# An antibody Fv against a stress responsive A/B barrel domain

The starting design is an antibody Fv that sits across a mostly helical face of its target, a stress responsive A/B barrel domain from Actinomycetes. Every structure and every shift in binding described here comes from prediction, not from measurement.

Target sequence: MHHHVIVFRWKPEADPEAIRKLADGLRDLAASLPGVVSYACGTDLGMRTGNDDFGISAVFESADALQTYLDHPTHRGLVSTYASLLLADKHGLQFAEENS

Starting design: VH: DVQLQESGPSLVKPSQTLSLTCSVTGDSITSNLNSWIRKFPGNRLEYMGYVIFDIIPSYNPSLKSRISITRDTSKNQYYLDLNSVTTEDTATYYCANRYGKYWGQGTLVTVSA VL: DIVLTQSPATLSVTPGNSVSLSCRASQSVGNFLHWYQQKSHESPRLLIKYAKYRNSGIPSRFRGRGRGTRFRLSINSVETEDFGMYFCQQLSSDHFTFGGGTKLEIK

The predicted pose of the binder on its target:
């Protein structure tokens, strides 16, 4: 199992409609791809101060499935179109389960 | 069930603009890749271009000066305009979505004087 | 443009035998390669996505393999409904391209 975890902090002026379009685009892409075990993304619940604004938590069957997602032309287009409009900050990592 | 259907003229004169409509039911055009492909006599397929989300359309470089792909989300339709056609544009035109998962039935367009 | 070269151009086969179709890319496309079938008077049908994954409803006798520049579509035990054109398509670049096709016909 291969995990993809990203957190975003939005610019103060980030348009909620553009955020929704990015999230919908990413969900639709993931739903169209093979080897996606789970894909979840959404707005932080506000349960702790200091949290970032939005998260992506996804699981892929293999490194190949994860790389297909990361390198997809649609993924590149969504990221390149929305990053400068929406993001103040981004952090993330991909890791493999040791016993997968 | 997802269905795509092409509509438009079957005969166009040289130098005119070819305009086609793809009507989509069972799926929204706003969140997937919407494309036009054509098949020439002799079984050659050519990818003409696509539009996805609110991103600028991607066009085949050989057509870029003549092609426009647009959409109307309120009608769940997207469109092909190909300007200045010649007899070499005679082909069966297909609309497709979801990276080739769903295709229309195709419409034969003949360009002839 | 990324050029896809399919071989052979025509392949004659007796039903029940197995075949393998080739697609070669002029530069690496990773696994961003789809295979389509098109029968006479029908629209293309997506068979294999991302080099090796069968589309839903596609029989297990269809198998794709390859990565980079060399790809193959295998059909184990060809059935009479399998005759027609087969196309590969890359979606690695911003401009998608098709191969020239292989015609699968009855021997």
């Amino acid at each position: 199992m291969h995990h993809h975890v990203i957190v975003f902090r939005w610019k103060p002026e980030a348009d909620p409609e553009a955020i929704r379009k990015l999230a919908d685009g990413l969900r639709d892409l993931a739903a169209s791809l093979p080897g996606v075990v789970s894909y979840a993304c959404g707005t932080d619940l506000g349960m702790r101060t200091g949290n970032d604004d939005f998260g992506i938590s996804a699981v892929f069957e293999s490194a190949d499935a994860l790389q297909t997602y990361l390198d997809h032309p649609t993924h590149r287009g969504l990221v390149s179109t929305y990053a400068s409009l929406l993001l103040a900050d981004k952090h993330g990592l991909q890791f493999a389960e040791e016993n997968s | 069930d997802v269905q795509l259907q092409e509509s438009g003229p079957s005969l166009v004169k040289p130098s005119q603009t070819l305009s086609l409509t793809c009507s989509v039911t069972g799926d929204s055009i706003t969140s997937n890749l919407n494309s036009w492909i054509r098949k020439f006599p002799g079984n050659r397929l050519e990818y003409m271009g696509y539009v996805i989300f609110d991103i600028i359309p991607s066009y085949n470089p050989s057509l870029k000066s003549r092609i426009s792909i647009t959409r109307d989300t309120s009608k769940n339709q997207y469109y092909l305009d190909l300007n200045s056609v010649t007899t070499e544009d005679t082909a069966t035109y297909y609309c497709a979505n979801r990276y080739g998962k769903y295709w229309g039935q195709g419409t034969l367009v003949t360009v002839s004087a | 443009d990324i050029v896809l070269t399919q071989s052979p151009a025509t392949l004659s086969v007796t039903p029940g035998n197995s075949v393998s179709l080739s697609c070669r890319a002029s530069q690496s496309v990773g696994n961003f390669l789809h295979w389509y079938q098109q029968k006479s008077h029908e629209s293309p049908r997506l068979l294999i996505k991302y080099a090796k994954y069968r589309n839903s409803g596609i029989p297990s006798r269809f198998r794709g393999r390859g990565r980079g520049t060399r790809f193959r579509l295998s059909i184990n035990s060809v059935e009479t409904e399998d005759f027609g054109m087969y196309f590969c398509q890359q979606l690695s670049s911003d401009h998608f391209t098709f191969g020239g096709g292989t015609k699968l016909e009855i021997k």

Binder residues are marked HC or LC for the heavy or light chain and numbered sequentially along each; unmarked residues belong to the target.

On the heavy side, CDR-H2 lays HC I52, HC F53 and HC I55 along the helix bearing T74, L78 and T81, while HC D54 forms a salt bridge with K21. In the middle, HC Y99, LC F32 and LC Y50 gather around H72. The light chain also covers the loop at L33 and P34, and pairs LC K52 and LC R67 with D64. Each variant is made from, and compared with, the best design so far, which is called the parent sequence.

## The aromatic residues around H72

The variant LC Y50V/K52G is predicted to bind far more weakly than the parent sequence. In CDR-L2, LC Y50 lies against L33, P34, T68 and H72 and hydrogen bonds to the histidine. Valine has neither that reach nor a hydroxyl, and glycine cannot replace the salt bridge from LC K52 to D64. The variant cannot be placed reliably on the target, so these losses are inferred, and either could matter.

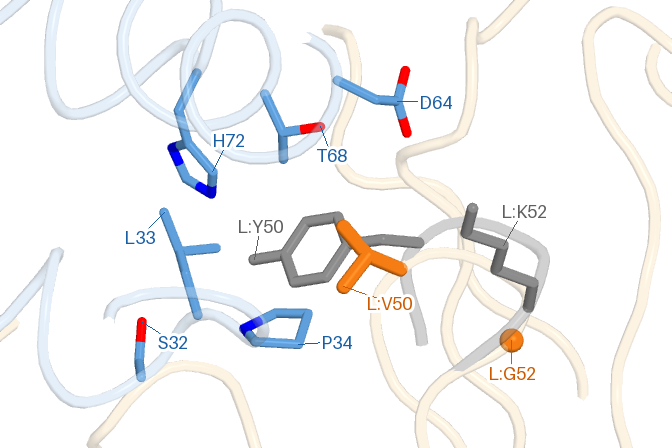
LC Y50V/K52G near L33, P34, D64 and H72, with old side chains in gray, new ones in orange and target residues in blue. Here and below, any dashes link polar atoms that lie close in one sampled model; some don't hold up in repeat predictions, and the text doesn't count them.

HC D54I with LC F32N underperforms in silico by a wide margin. Isoleucine removes the charge that pairs with K21, and asparagine puts a small amide where the CDR-L1 phenyl ring covers T68, D71, H72 and P73. No dependable complex emerges, but giving up both a salt bridge and a nonpolar surface is a plausible cause.

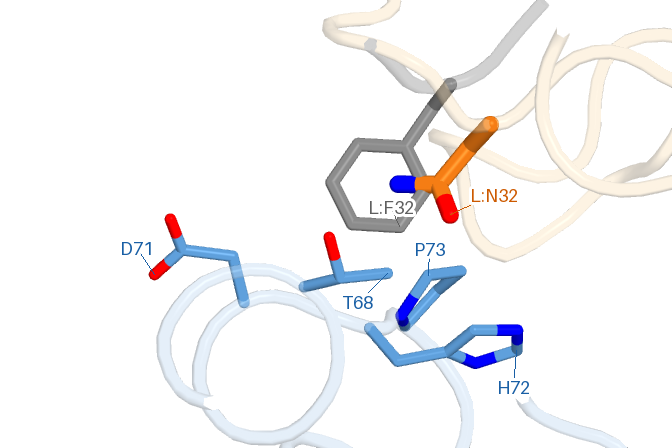
LC F32N beside target residues T68, D71, H72 and P73.

For LC Y50I/Y53W, predicted binding is much weaker. Isoleucine cannot make the hydrogen bond from LC Y50 to H72, and tryptophan adds bulk where LC Y53 rests on P34. The new arrangement is too uncertain to show whether lost contact or crowding is responsible.

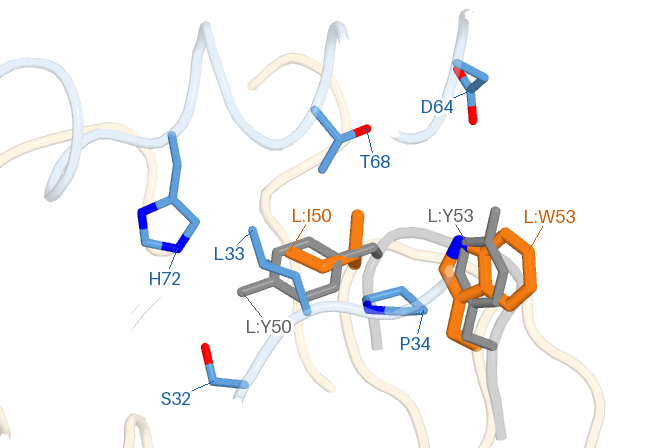
LC Y50I/Y53W with target residues L33, P34, T68 and H72.

Combining HC Y99R with LC S92N gives what is expected to be a far weaker binder. HC Y99, in CDR-H3, leans on H72 and hydrogen bonds to T74, while LC S92 makes a backbone hydrogen bond with R76. A flexible, charged arginine may be a poor substitute for a ring beside H72, although without a trustworthy structure neither change can be singled out.

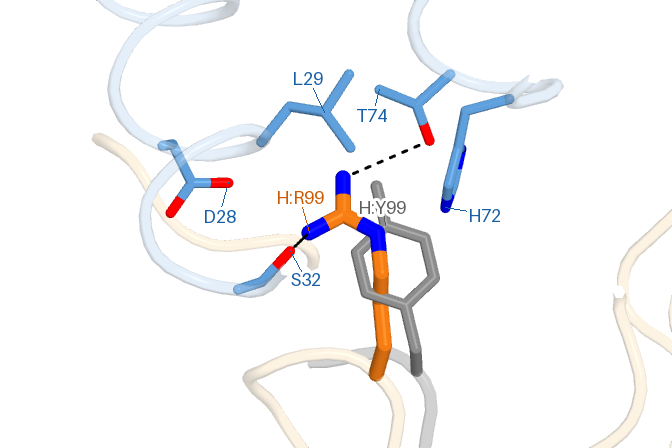
HC Y99R among target residues D28, S32, H72 and T74.

## Along the helix from P73 to T81

HC I55L with LC L91F is predicted to bind more tightly and becomes the parent sequence. The heavy-chain leucine keeps the contact with T81 and also reaches G77, where the lack of a side chain leaves the helix open to close approach. In CDR-L3, LC L91 only grazes H72 and P73, whereas the phenylalanine settles against P73. Aromatic rings pair well with proline, so both changes may improve the nonpolar fit, though their shares are unknown.

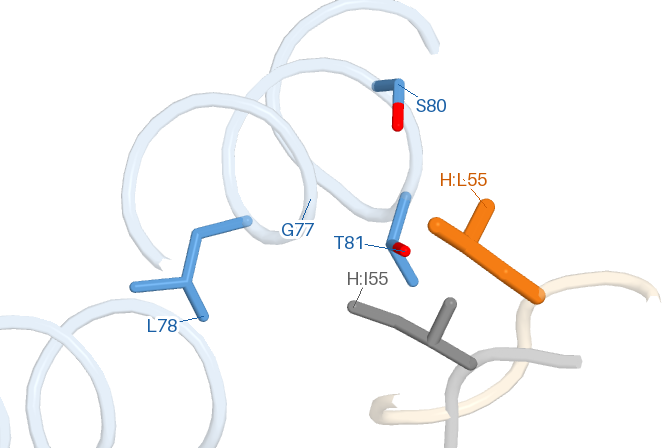
HC I55L next to target residues G77, L78 and T81.

The pairing of HC I52M and LC Y50M underperforms the new parent sequence in silico. HC M52 meets T74 as the isoleucine does. LC M50 still covers L33 and P34 but loses T68 and H72, hydrogen bond included. That makes the light-chain change the likelier cause: methionine seems to supply only the nonpolar part of what tyrosine does.

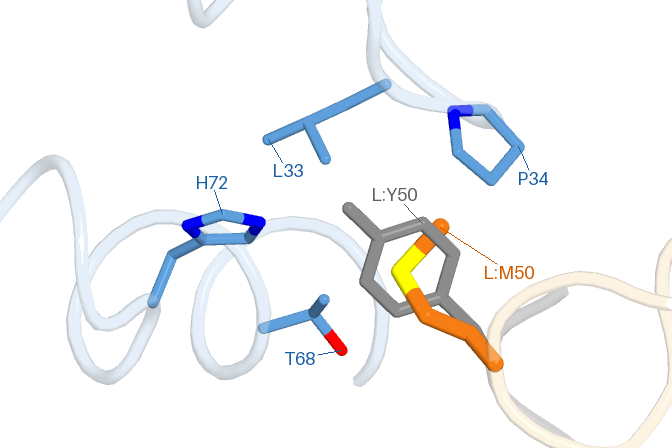
LC Y50M facing target residues L33, P34, T68 and H72.

## The T68 to P73 patch and CDR-H2

LC F32Q, on its own, is predicted to bind far more weakly. Where phenylalanine lies firmly over T68, D71, H72 and P73, glutamine only brushes them, and a new contact between LC F96 and P73 does not compensate. This single change suggests that the patch wants a nonpolar partner, since an amide is costly to strip of water unless it finds hydrogen bonds.

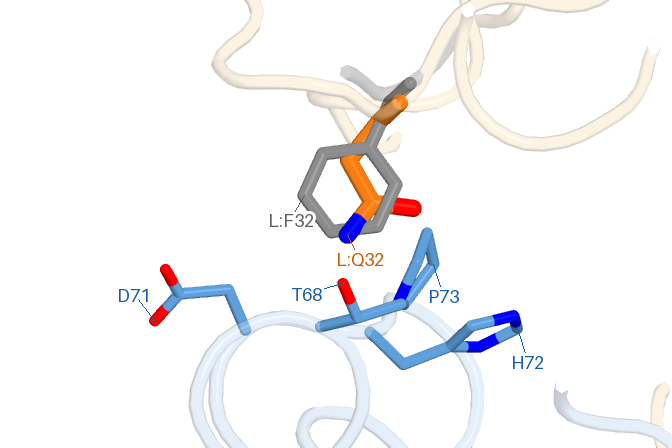
LC F32Q against target residues T68, D71, H72 and P73.

With HC F53T and LC Y50A, predicted binding is much weaker. In the parent sequence HC F53 rests on T74 and L78, and LC Y50 spans the gap from the P34 loop to H72. Shrinking both presumably removes support from each side of the interface, and the variant finds no convincing position on the target.

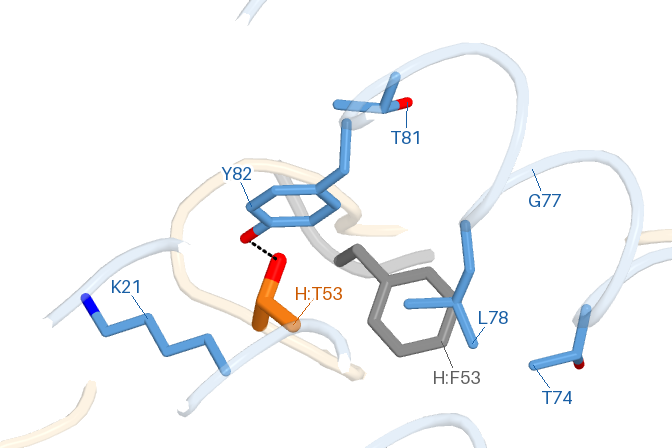
HC F53T near target residues T74, G77 and L78.

## The charged edge at K21 and D28

HC D54Q/R98Y is expected to be a weaker binder. In the current parent sequence, HC D54 hydrogen bonds to Y82 and HC R98 forms a salt bridge with D28. The glutamine simply lies against K21, the tyrosine hardly reaches S32, and LC F91 slips off P73. Two polar interactions thus appear to be traded for little in return.

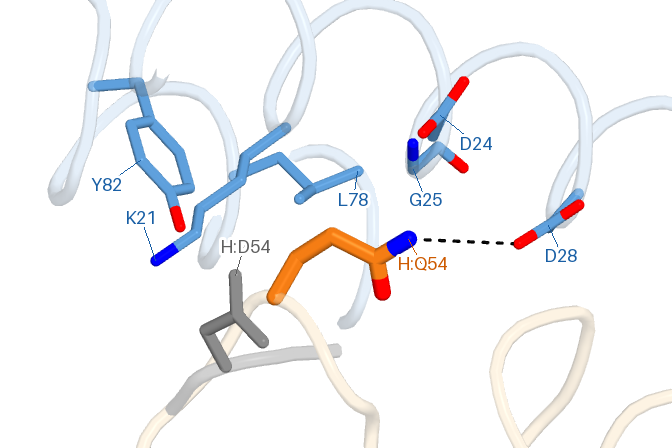
HC D54Q near K21, D28 and Y82, with the old binder laid onto the new pose.

HC D54S/R98G also underperforms in silico. Serine makes only glancing contact with K21 and Y82, and glycine has no lasting contact with the target. Next door, HC Y99 picks up S32 but loses its hydrogen bond to T74, perhaps because glycine loosens CDR-H3. These two positions change together in both variants, so their contributions cannot be separated.

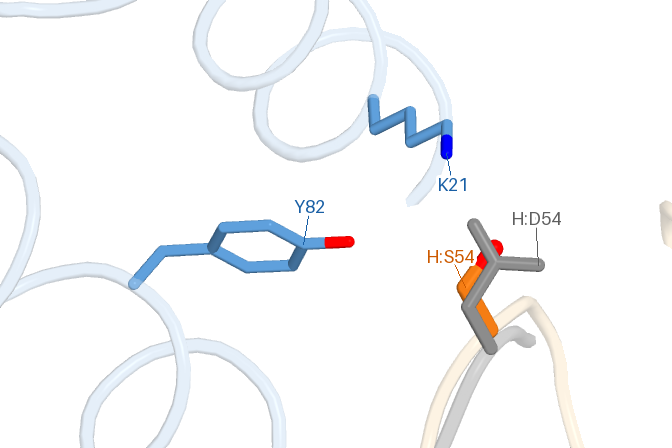
HC D54S beside K21 and Y82, with the old binder superimposed on the new pose.

## The light-chain contacts at D71 and P34

LC F32Y/Y53N is predicted to bind more weakly. LC Y32 keeps the contacts of the phenylalanine and adds hydrogen bonds to the backbone of T68, D71 and H72, while LC N53 still touches P34. The contacts therefore do not explain the result. Burying a hydroxyl may cost as much as its bonds return, or asparagine may suit the proline less well than a ring does.

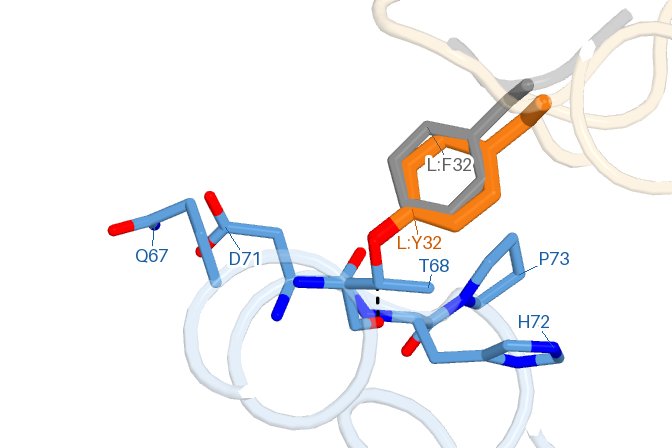
LC F32Y alongside target residues T68, D71, H72 and P73.

## The heavy chain around T74

For HC I52T/D54K, predicted binding is far weaker. Threonine offers T74 less nonpolar surface than isoleucine, and lysine replaces the hydrogen-bond acceptor for Y82 with a positive charge near K21. Repulsion is a reasonable guess, but there is no reliable model of the complex to check it against.

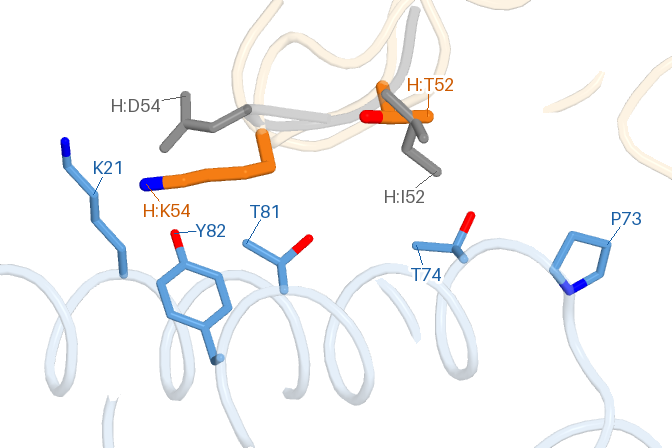
HC I52T/D54K with target residues K21, T74 and Y82.

HC F53H, as a single change, outperforms the parent sequence in silico and is carried forward. Phenylalanine contacts T74 and L78, whereas histidine keeps only L78, so added packing at this position is not the explanation. A smaller, more polar ring may sit more comfortably near D28, or leave its neighbours room to settle.

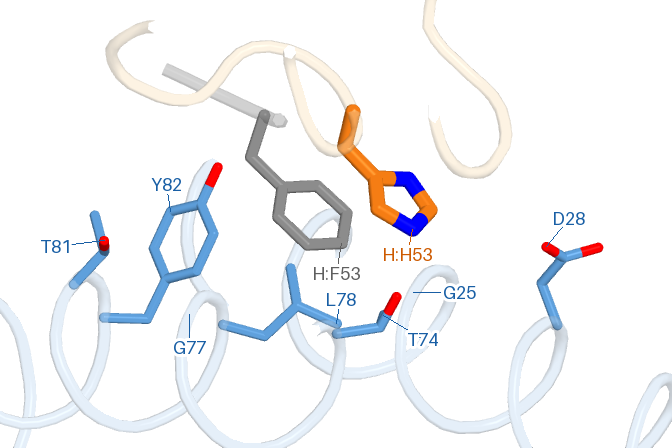
HC F53H among target residues D28, T74 and L78.

HC I52L/Y99R is expected to be a much weaker binder. HC I52 now touches both P73 and T74, and leucine retains only T74. Arginine still hydrogen bonds to T74, but loses the tyrosine's bond to that residue's backbone and its contact with H72.

The effects spread: HC D54 lets go of Y82, HC R98 of D28 and LC F91 of P73. New contacts from HC H53 to D28 and LC K52 to D64 do not make up for this. Both variants carrying HC Y99R fare badly, which points to the tyrosine, although neither isolates it.

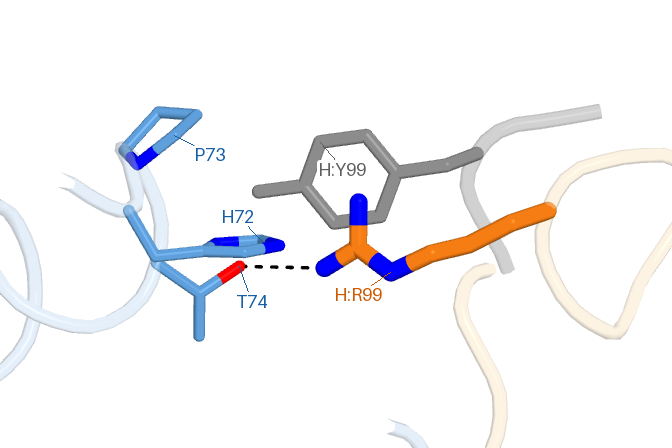
HC Y99R beside target residues H72, P73 and T74.

## CDR-L1 and CDR-L2

LC F32L/Y53H is predicted to bind more tightly and becomes the parent sequence. Leucine covers only D71 and H72, histidine keeps the contact with P34, and LC F96 takes up P73. Meanwhile HC H53 leaves L78, and the hydrogen bonds from HC D54 to Y82 and LC N31 to T68 disappear.

The contacts alone do not account for the gain, and either change could be responsible. Set beside the amide and tyrosine variants, however, the result suggests that LC position 32 needs nonpolar character more than an aromatic ring.

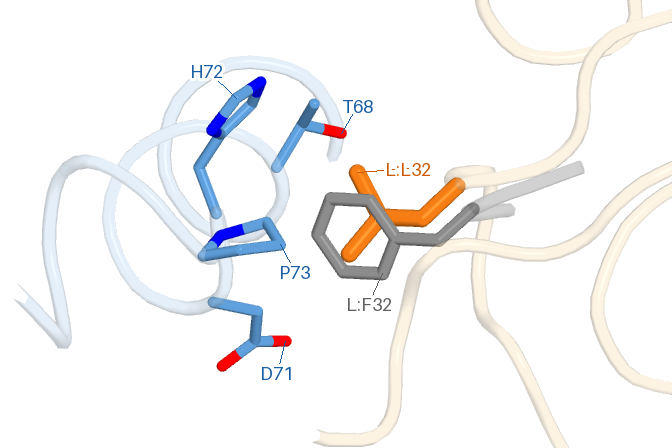
LC F32L next to target residues T68, D71, H72 and P73.

## The interface as a whole

The best design carries HC F53H/I55L and LC F32L/Y53H/L91F. It is predicted to bind far more tightly than the starting design, and its interface is modelled with confidence.

Final design: VH: DVQLQESGPSLVKPSQTLSLTCSVTGDSITSNLNSWIRKFPGNRLEYMGYVIHDLIPSYNPSLKSRISITRDTSKNQYYLDLNSVTTEDTATYYCANRYGKYWGQGTLVTVSA VL: DIVLTQSPATLSVTPGNSVSLSCRASQSVGNLLHWYQQKSHESPRLLIKYAKHRNSGIPSRFRGRGRGTRFRLSINSVETEDFGMYFCQQFSSDHFTFGGGTKLEIK

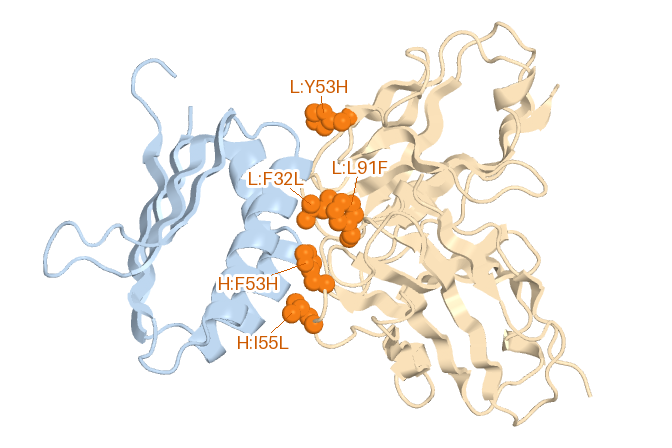
The final complex, with the target in pale blue, the binder in pale orange and side chains that differ from the start as orange spheres.

The predictions favor a binder centred on H72, P73 and T74. Tyrosines at LC 50 and HC 99 appear to carry that centre, each combining ring contact on H72 with hydrogen bonding, to H72 and T74 respectively. Around them the preferred side chains are nonpolar: leucine at LC 32 over D71 and H72, phenylalanines at LC 91 and LC 96 on P73, isoleucine at HC 52 over P73 and T74, and leucine at HC 55 against G77, L78, T81 and Y82. Histidine is favored over phenylalanine at HC 53 and is accommodated at LC 53, beside P34.

At the rim, the favored design matches charges, pairing HC D54 with K21, LC R67 with D64 and LC D94 with R76. The predictions argue against an amide at LC 32 and, on the evidence of paired changes, against replacing either central tyrosine, removing HC R98, or neutralising or reversing the charge at HC 54.